The target is a lysozyme inhibitor LprI N-terminal domain-containing protein from Pseudoalteromonas.

Target sequence: MKRTNLMALSLLLAPSVHALDNLRDCSALESDHPEKAKKYIQCLDQNIELLKSSEQTWFQKLKLDIEKIQEDTGNTQLLPIIKRAASNQVNYMEDTCRWRYLHKMPNPTKAAIAYKTCEINLRKQNLETLKMPY

Starting nanobody, numbered sequentially along the chain: EVQLVESGGGLVQAGGSLRLSCAASGSIFYFYLMRWYRQAPGKQRELVASIRRSGSADYVDSVKGRFTISRDNAENTLYLQMNSLKPEDTAVYYCWDRDGEFSTKTYWGQGTQVTVSS

A model of the two together, with the target as the first chain:
Amino acid sequence: MKRTNLMALSLLLAPSVHALDNLRDCSALESDHPEKAKKYIQCLDQNIELLKSSEQTWFQKLKLDIEKIQEDTGNTQLLPIIKRAASNQVNYMEDTCRWRYLHKMPNPTKAAIAYKTCEINLRKQNLETLKMPY
Amino acid sequence: EVQLVESGGGLVQAGGSLRLSCAASGSIFYFYLMRWYRQAPGKQRELVASIRRSGSADYVDSVKGRFTISRDNAENTLYLQMNSLKPEDTAVYYCWDRDGEFSTKTYWGQGTQVTVSS
């Protein structure tokens, strides 16, 4: 039980924290005081930009590796499928976060926070997928 | 880091056609909203056409039926097919992108000249 709980907690924390060393901890800025919401949103936006940068780096690495594999093997279907998967992941993320945004309307601050926290979570998941061995 | 690069501009006679392209470099993530703007000599920059990631497109009245905006999401590329060109279409054409539905981050290209002679 203790080992099972530690393994589950470690898996949830380790991928998020270890793989994303640059991310800021925004939790101290989250409060029920309205004046802190601006700084909290700025912190979320900084993390989104860091995640986008990391995703771009790992996708470029994947793209270059797959280009070499296609050149060596003649299997030219790999990169088109990978590009399509990346496009579908963006569509999935935006639709998934859109309903969370709408759920918080008409409060635009809460709606923006809901979308951005959803986006952060899904970009972390995508980054882990991009890092998978092959 | 993200750069938008327009191409396909040039000199064409009235009634002719051109196809503009805009490629994003430095990013492989697909932008949510993409647009073409143009700026004629002595005028303010104006919207020409918009397209969402879904493919849903909008046009200003002066280009409807003559211009077609399209995008290739997998290649992160934007197009403007311009048919039945008029001297009034002469302008520098700019690519513009917003990188998320609720993002404030936007990008501009450097522009490509389109000149339509009478």
């Amino acid at each position: 039980m203790k080992r099972t709980n530690l393994m589950a907690l470690s898996l949830l924390l380790a991928p998020s924290v270890h793989a994303l060393d640059n991310l800021r901890d925004c939790s101290a800025l989250e409060s029920d005081h309205p004046e802190k919401a601006k700084k909290y949103i700025q912190c979320l936006d900084q993390n989104i930009e860091l995640l986008k940068s990391s995703e771009q780096t790992w996708f470029q690495k994947l793209k270059l590796d797959i280009e070499k594999i296609q050149e060596d093997t003649g299997n030219t279907q790999l990169l088109p499928i990978i590009k399509r998967a990346a496009s579908n992941q963006v569509n999935y993320m935006e639709d998934t976060c859109r309903w969370r945004y709408l759920h918080k309307m008409p409060n635009p601050t809460k709606a923006a926070i809901a979308y951005k926290t959803c986006e952060i979570n899904l970009r972390k998941q995508n980054l882990e997928t991009l890092k998978m061995p092959y | 880091e993200v750069q938008l690069v327009e191409s396909g501009g040039g000199l064409v006679q009235a009634g002719g056609s051109l196809r503009l392209s805009c490629a994003a470099s430095g990013s492989i993530f697909y932008f949510y909203l993409m647009r073409w703007y143009r700026q004629a000599p002595g005028k303010q920059r104006e919207l020409v056409a918009s397209i969402r990631r879904s493919g849903s497109a909008d046009y200003v009245d002066s280009v409807k039926g003559r211009f077609t905006i399209s995008r290739d999401n997998a290649e992160n590329t934007l197009y403007l097919q311009m048919n039945s060109l008029k001297p009034e279409d002469t302008a520098v054409y700019y690519c513009w992108d917003r990188d998320g539905e609720f993002s404030t981050k936007t990008y501009w290209g450097q522009g490509t000249q389109v000149t339509v002679s009478s």

All structures and binding effects described here are computed predictions rather than measurements.

The first mutant changes the binder's arginine 53 to glutamine in CDR2. The arginine packs against target Val90 and forms a salt bridge with Glu94. The substitution is predicted to weaken binding, and the starting design remains the baseline. Gln53 has no reliable pose, but a shorter, neutral side chain cannot preserve the ion pair.

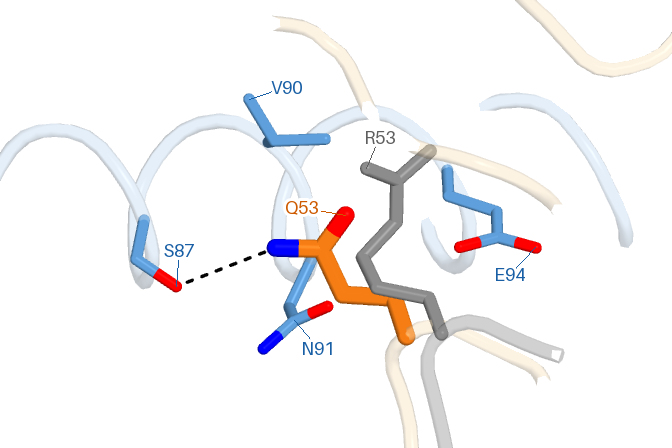
Arginine 53 to glutamine near target Ser87, Val90, Asn91 and Glu94, with the old side chain gray, the new one orange and target residues blue. Dashes in these pictures mark polar contacts in a single prediction; the text goes by what most predictions agree on, which may be fewer bonds.

In CDR1, changing tyrosine 32 to asparagine replaces a ring that only grazes target Glu94 and Arg98. The score is essentially unchanged, and the baseline stays. The mutant's placement is uncertain, although the result suggests that the tyrosine contributes little.

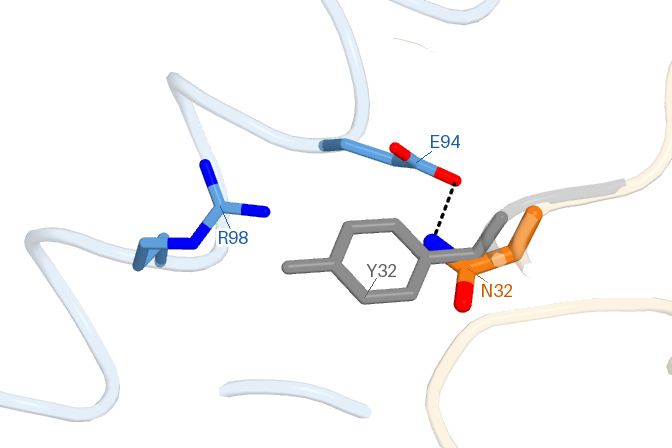
Tyrosine 32 to asparagine, with target Glu94 and Arg98.

The next mutant combines serine 27 to isoleucine in CDR1 with glycine 100 to leucine in CDR3. The original residues lightly touch target Gln56 and Glu94, respectively. The modelled interface deteriorates, and both substitutions are dropped. No dependable pose emerges, and the two effects cannot be separated.

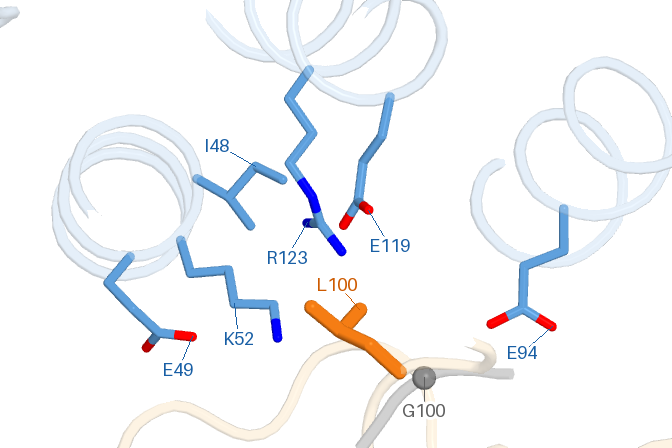
Glycine 100 to leucine, overlaid on the baseline pose, with target Ile48, Glu49, Lys52, Glu94, Glu119 and Arg123.

Changing threonine 104 to serine alters a CDR3 residue with no persistent target contact. The mutant scores about level with the baseline and is not retained. Its pose is uncertain, but a methyl group that contacts nothing on the target is plausibly dispensable.

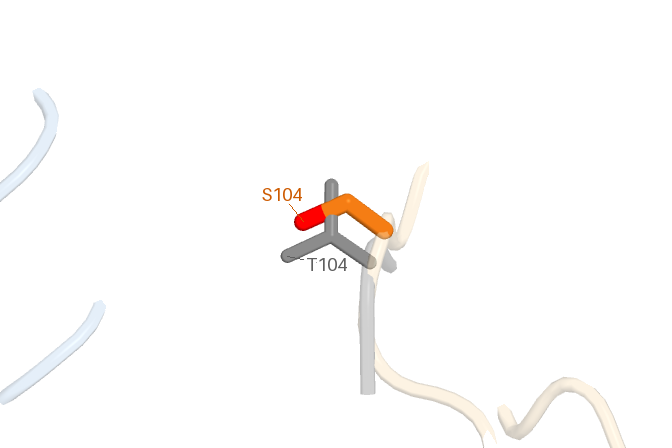
Threonine 104 to serine, with no target residue near enough to show.

Arginine 53 to lysine keeps a positive charge on the binder residue that meets target Val90 and Glu94. This mutant is inferior by the score and is set aside. It cannot be placed with confidence, but charge alone appears insufficient, perhaps because lysine lacks arginine's reach and broad hydrogen-bonding group.

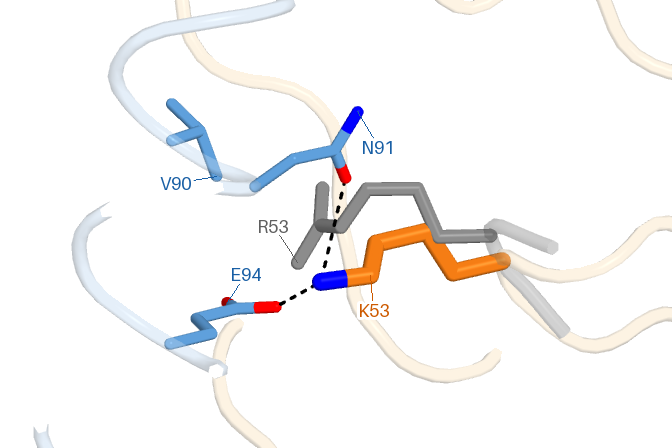
Arginine 53 to lysine, with target Val90, Asn91 and Glu94.

Glycine 100 to asparagine adds a polar side chain where the binder brushes target Glu94. Predicted binding weakens, so glycine stays. The pose is unresolved. Together with the leucine-containing mutant, this suggests that the loop needs glycine's small size or backbone freedom.

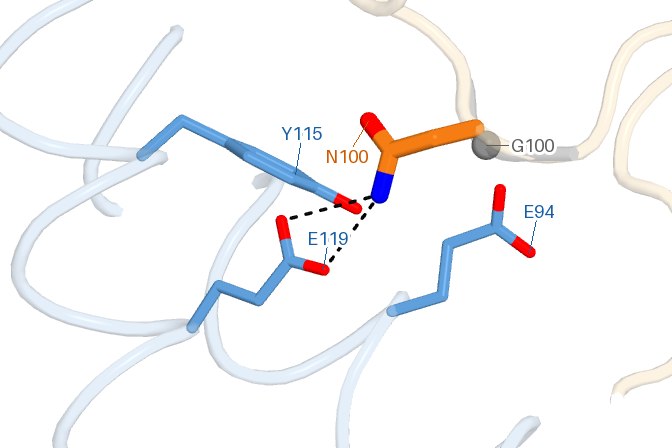
Glycine 100 to asparagine, with target Glu94, Tyr115 and Glu119.

Tyrosine 32 to histidine puts a smaller ring at the binder's marginal contact with target Glu94 and Arg98. The modelled interface improves, and this mutant becomes the baseline. His32 packs against Glu94 and hydrogen-bonds to it. Binder Arg53 meanwhile exchanges its Glu94 salt bridge for hydrogen bonds to target Asn91 and to the side chain and backbone of Ser87. Histidine probably presents a donor in a geometry that neither tyrosine nor asparagine achieves.

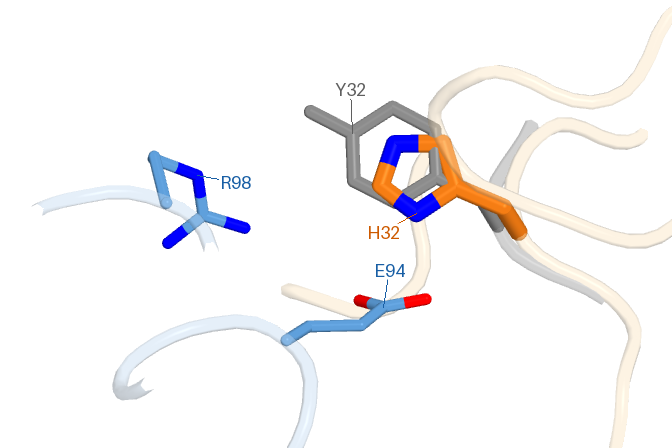
Tyrosine 32 to histidine, with target Glu94 and Arg98.

In CDR3, glutamate 101 to serine replaces a residue that forms a salt bridge with target Arg98 and both packs against and hydrogen-bonds to Tyr115, while lying near the like-charged Glu94. The mutant is far inferior by the score and is discarded. No trustworthy pose results. The glutamate's favorable contacts apparently outweigh any repulsion from Glu94.

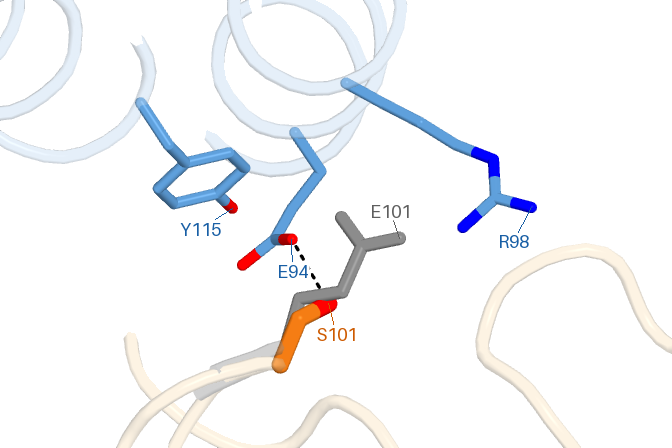
Glutamate 101 to serine, with target Glu94, Arg98 and Tyr115.

Glycine 26 to leucine alters a CDR1 residue whose backbone hydrogen-bonds to target Gln56. Predicted binding changes little, and the baseline stands. Leu26 only skims target Gln56 and Gln60, and binder Glu101 loses its hydrogen bond to target Tyr115. These contacts do not explain why the score holds.

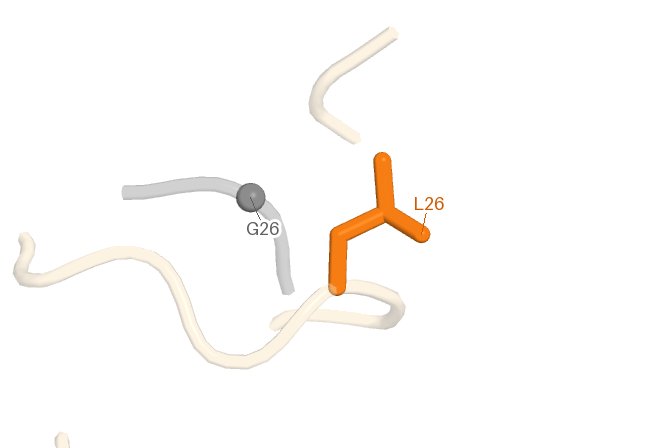
Glycine 26 to leucine, with the baseline binder overlaid on the new pose and no target residue near enough to show.

Phenylalanine 102 to tryptophan enlarges the CDR3 ring that packs against target Tyr101 and Tyr115. The modelled interface deteriorates sharply, and the substitution is rejected. Without a credible pose the cause is uncertain, but the double ring may be too bulky for this site.

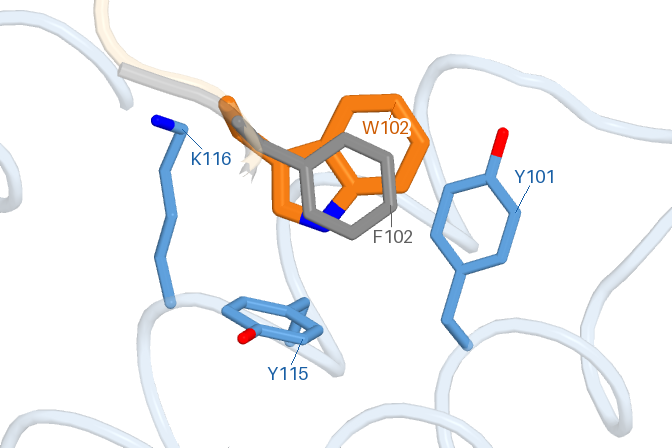
Phenylalanine 102 to tryptophan, with target Tyr101, Tyr115 and Lys116.

Glycine 26 to tyrosine introduces a ring at the binder's backbone contact with target Gln56. It is predicted to weaken binding and is not kept. Tyr26 packs on Gln56 without the hydrogen bond, and binder Asp99 loses a backbone hydrogen bond to target Lys52. Since leucine is tolerated here, the cost may reflect the rigid ring shifting the binder.

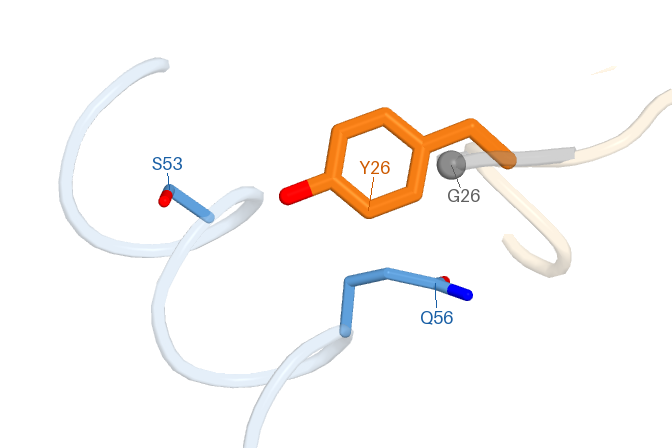
Glycine 26 to tyrosine, with target Ser53 and Gln56.

Another mutant pairs glycine 26 to tyrosine with isoleucine 28 to arginine, altering CDR1 contacts with target Gln56 and Phe59, respectively. It too is inferior to the baseline by the score, and is dropped. Both new residues pack on Gln56, and Arg28 retains the Phe59 contact. Binder Ser27 gains a hydrogen bond to target Gln60, and binder Tyr30 reaches target Val90, but these additions apparently do not offset the cost of Tyr26.

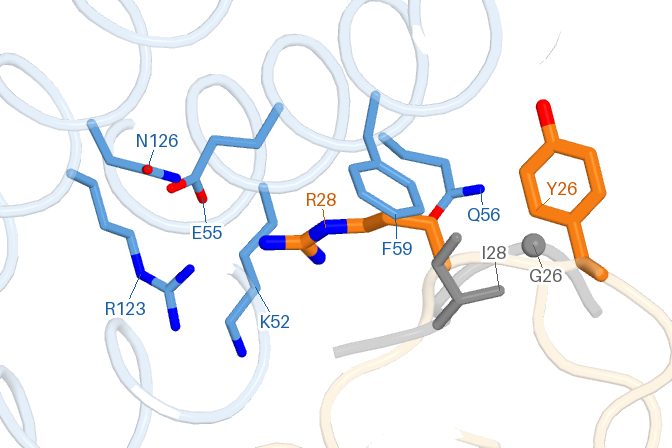
Glycine 26 to tyrosine and isoleucine 28 to arginine, with target Lys52, Glu55, Gln56, Phe59, Arg123 and Asn126.

Serine 27 to isoleucine is next combined with phenylalanine 29 to serine. In the baseline, binder Ser27 grazes target Gln56, and binder Phe29 packs on target Glu55, Phe59 and Ala86. The score is about the same, so neither substitution is carried forward. Ile27 packs on target Phe59, Gln60 and Lys63, whereas Ser29 just reaches Val90. Binder residues 27 and 28 take over backbone hydrogen bonding to target Gln56 from Gly26, and binder Asp99 loses its backbone bond to target Lys52. Gains and losses in the rearranged loop seem to cancel.

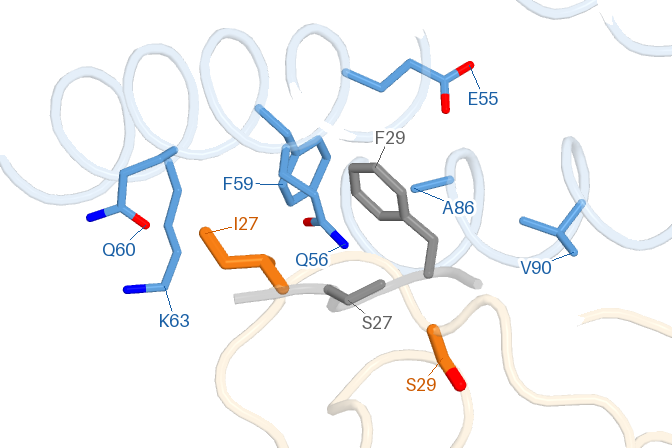
Serine 27 to isoleucine and phenylalanine 29 to serine, with target Glu55, Gln56, Phe59, Gln60, Lys63, Ala86 and Val90.

Arginine 53 to glutamine is tested again, now that the arginine hydrogen-bonds to target Ser87 and Asn91 and packs on Val90. Predicted binding falls steeply, and arginine stays. The mutant again lacks a reliable pose. The larger penalty probably reflects a hydrogen-bond network that glutamine cannot span.

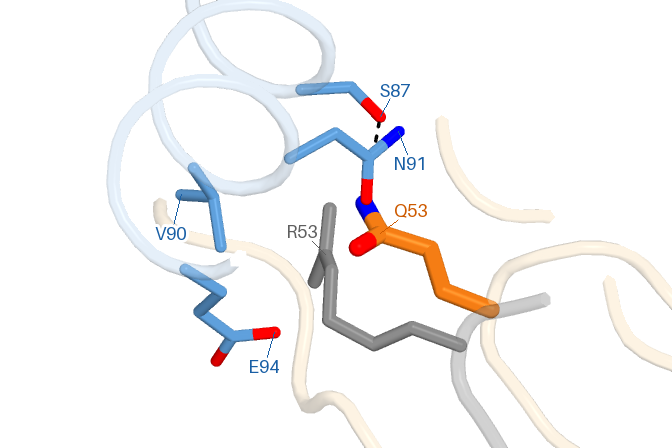
Arginine 53 to glutamine, with target Ser87, Val90, Asn91 and Glu94.

Phenylalanine 102 to tyrosine adds a hydroxyl to the binder ring lying against target Tyr101 and Tyr115. The modelled interface deteriorates, leaving the baseline in place. Both packing contacts survive, so they do not explain the loss. As with tryptophan, a larger rigid side chain may fit poorly.

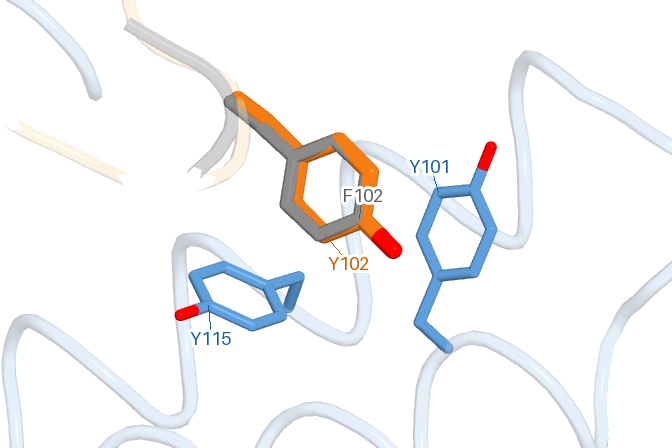
Phenylalanine 102 to tyrosine, with target Tyr101 and Tyr115.

Tyrosine 30 to leucine replaces a CDR1 ring that, in this baseline, packs on target Lys52 and Arg123 and hydrogen-bonds to Glu55 and the Lys52 backbone. The substitution is predicted to weaken binding and is discarded. Leu30 packs on target Ser87 instead, and binder Phe29 loses target Phe59 and Ala86. Binder Arg53 regains its salt bridge with target Glu94 but loses the Ser87 backbone bond. Leucine probably cannot fill the ring's site.

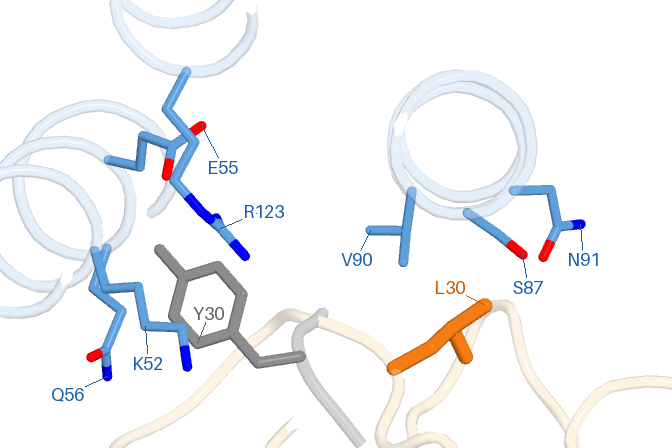
Tyrosine 30 to leucine, with target Lys52, Glu55, Gln56, Ser87, Val90, Asn91 and Arg123.

Phenylalanine 29 to serine is then paired with phenylalanine 102 to lysine. The first ring contacts target Glu55, Phe59 and Ala86, and the second Tyr101 and Tyr115. The double mutant is superior by the score and becomes the baseline. Lys102 keeps both tyrosine contacts, plausibly through its flexible hydrocarbon chain, and adds a backbone hydrogen bond to target Lys116. Ser29 makes little contact, but CDR1 shifts much as in the earlier Ser29 mutant. Binder Ile28 packs on target Glu55 and takes over the Gln56 backbone bond from Gly26, while binder Tyr30 also packs on Gln56. Neither substitution is tested alone, so neither can take the credit.

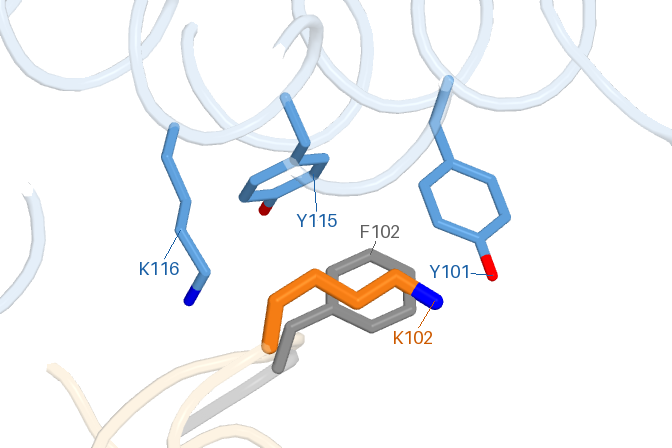
Phenylalanine 102 to lysine, with target Tyr101, Tyr115 and Lys116.

Tyrosine 30 to phenylalanine removes the hydroxyl from a binder residue that now packs on target Lys52, Glu55, Gln56, Val90 and Arg123 and hydrogen-bonds to Glu55 and the Lys52 backbone. The modelled interface improves, and the substitution is retained. Phe30 loses the hydrogen bonds but keeps all the packing, and binder Ile28 gains target Ala86. Given the leucine result, the ring appears to matter most, while the hydroxyl's bonds may not repay the cost of burying it.

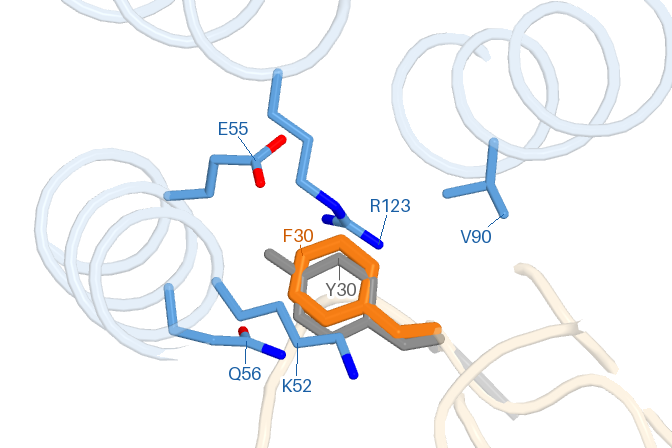
Tyrosine 30 to phenylalanine, with target Lys52, Glu55, Gln56, Val90 and Arg123.

This mutant is the best design overall, carrying Ser29, Phe30, His32 and Lys102. Its interface is modelled with confidence and is far superior to that of the starting nanobody by the score.

Final sequence: EVQLVESGGGLVQAGGSLRLSCAASGSISFFHLMRWYRQAPGKQRELVASIRRSGSADYVDSVKGRFTISRDNAENTLYLQMNSLKPEDTAVYYCWDRDGEKSTKTYWGQGTQVTVSS

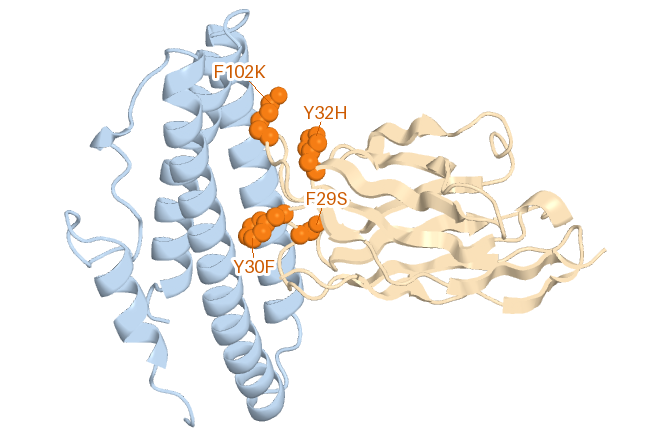
The final complex, with the target pale blue, the binder pale orange and the substituted side chains as orange spheres.

Against this helical surface, the predictions favor a binder with phenylalanine at 30, packed among target Lys52, Glu55, Gln56, Val90 and Arg123, and histidine at 32, hydrogen-bonded to target Glu94. They favor arginine at 53 for target Ser87, Val90 and Asn91, and glutamate at 101 for target Arg98 and Tyr115. Lysine at 102 suits target Tyr101 and Tyr115, at least alongside a small serine at 29. Supporting contacts come from binder Ser27 and Ile28 around target Gln56 and Phe59, and from salt bridges linking binder Glu75 and Asp99 to target Lys83 and Lys52, respectively, though the latter pairs are untested. The predictions disfavor replacing the binder's Arg53, Gly100 or Glu101, and argue against tyrosine at 26, leucine at 30 and rings larger than phenylalanine at 102.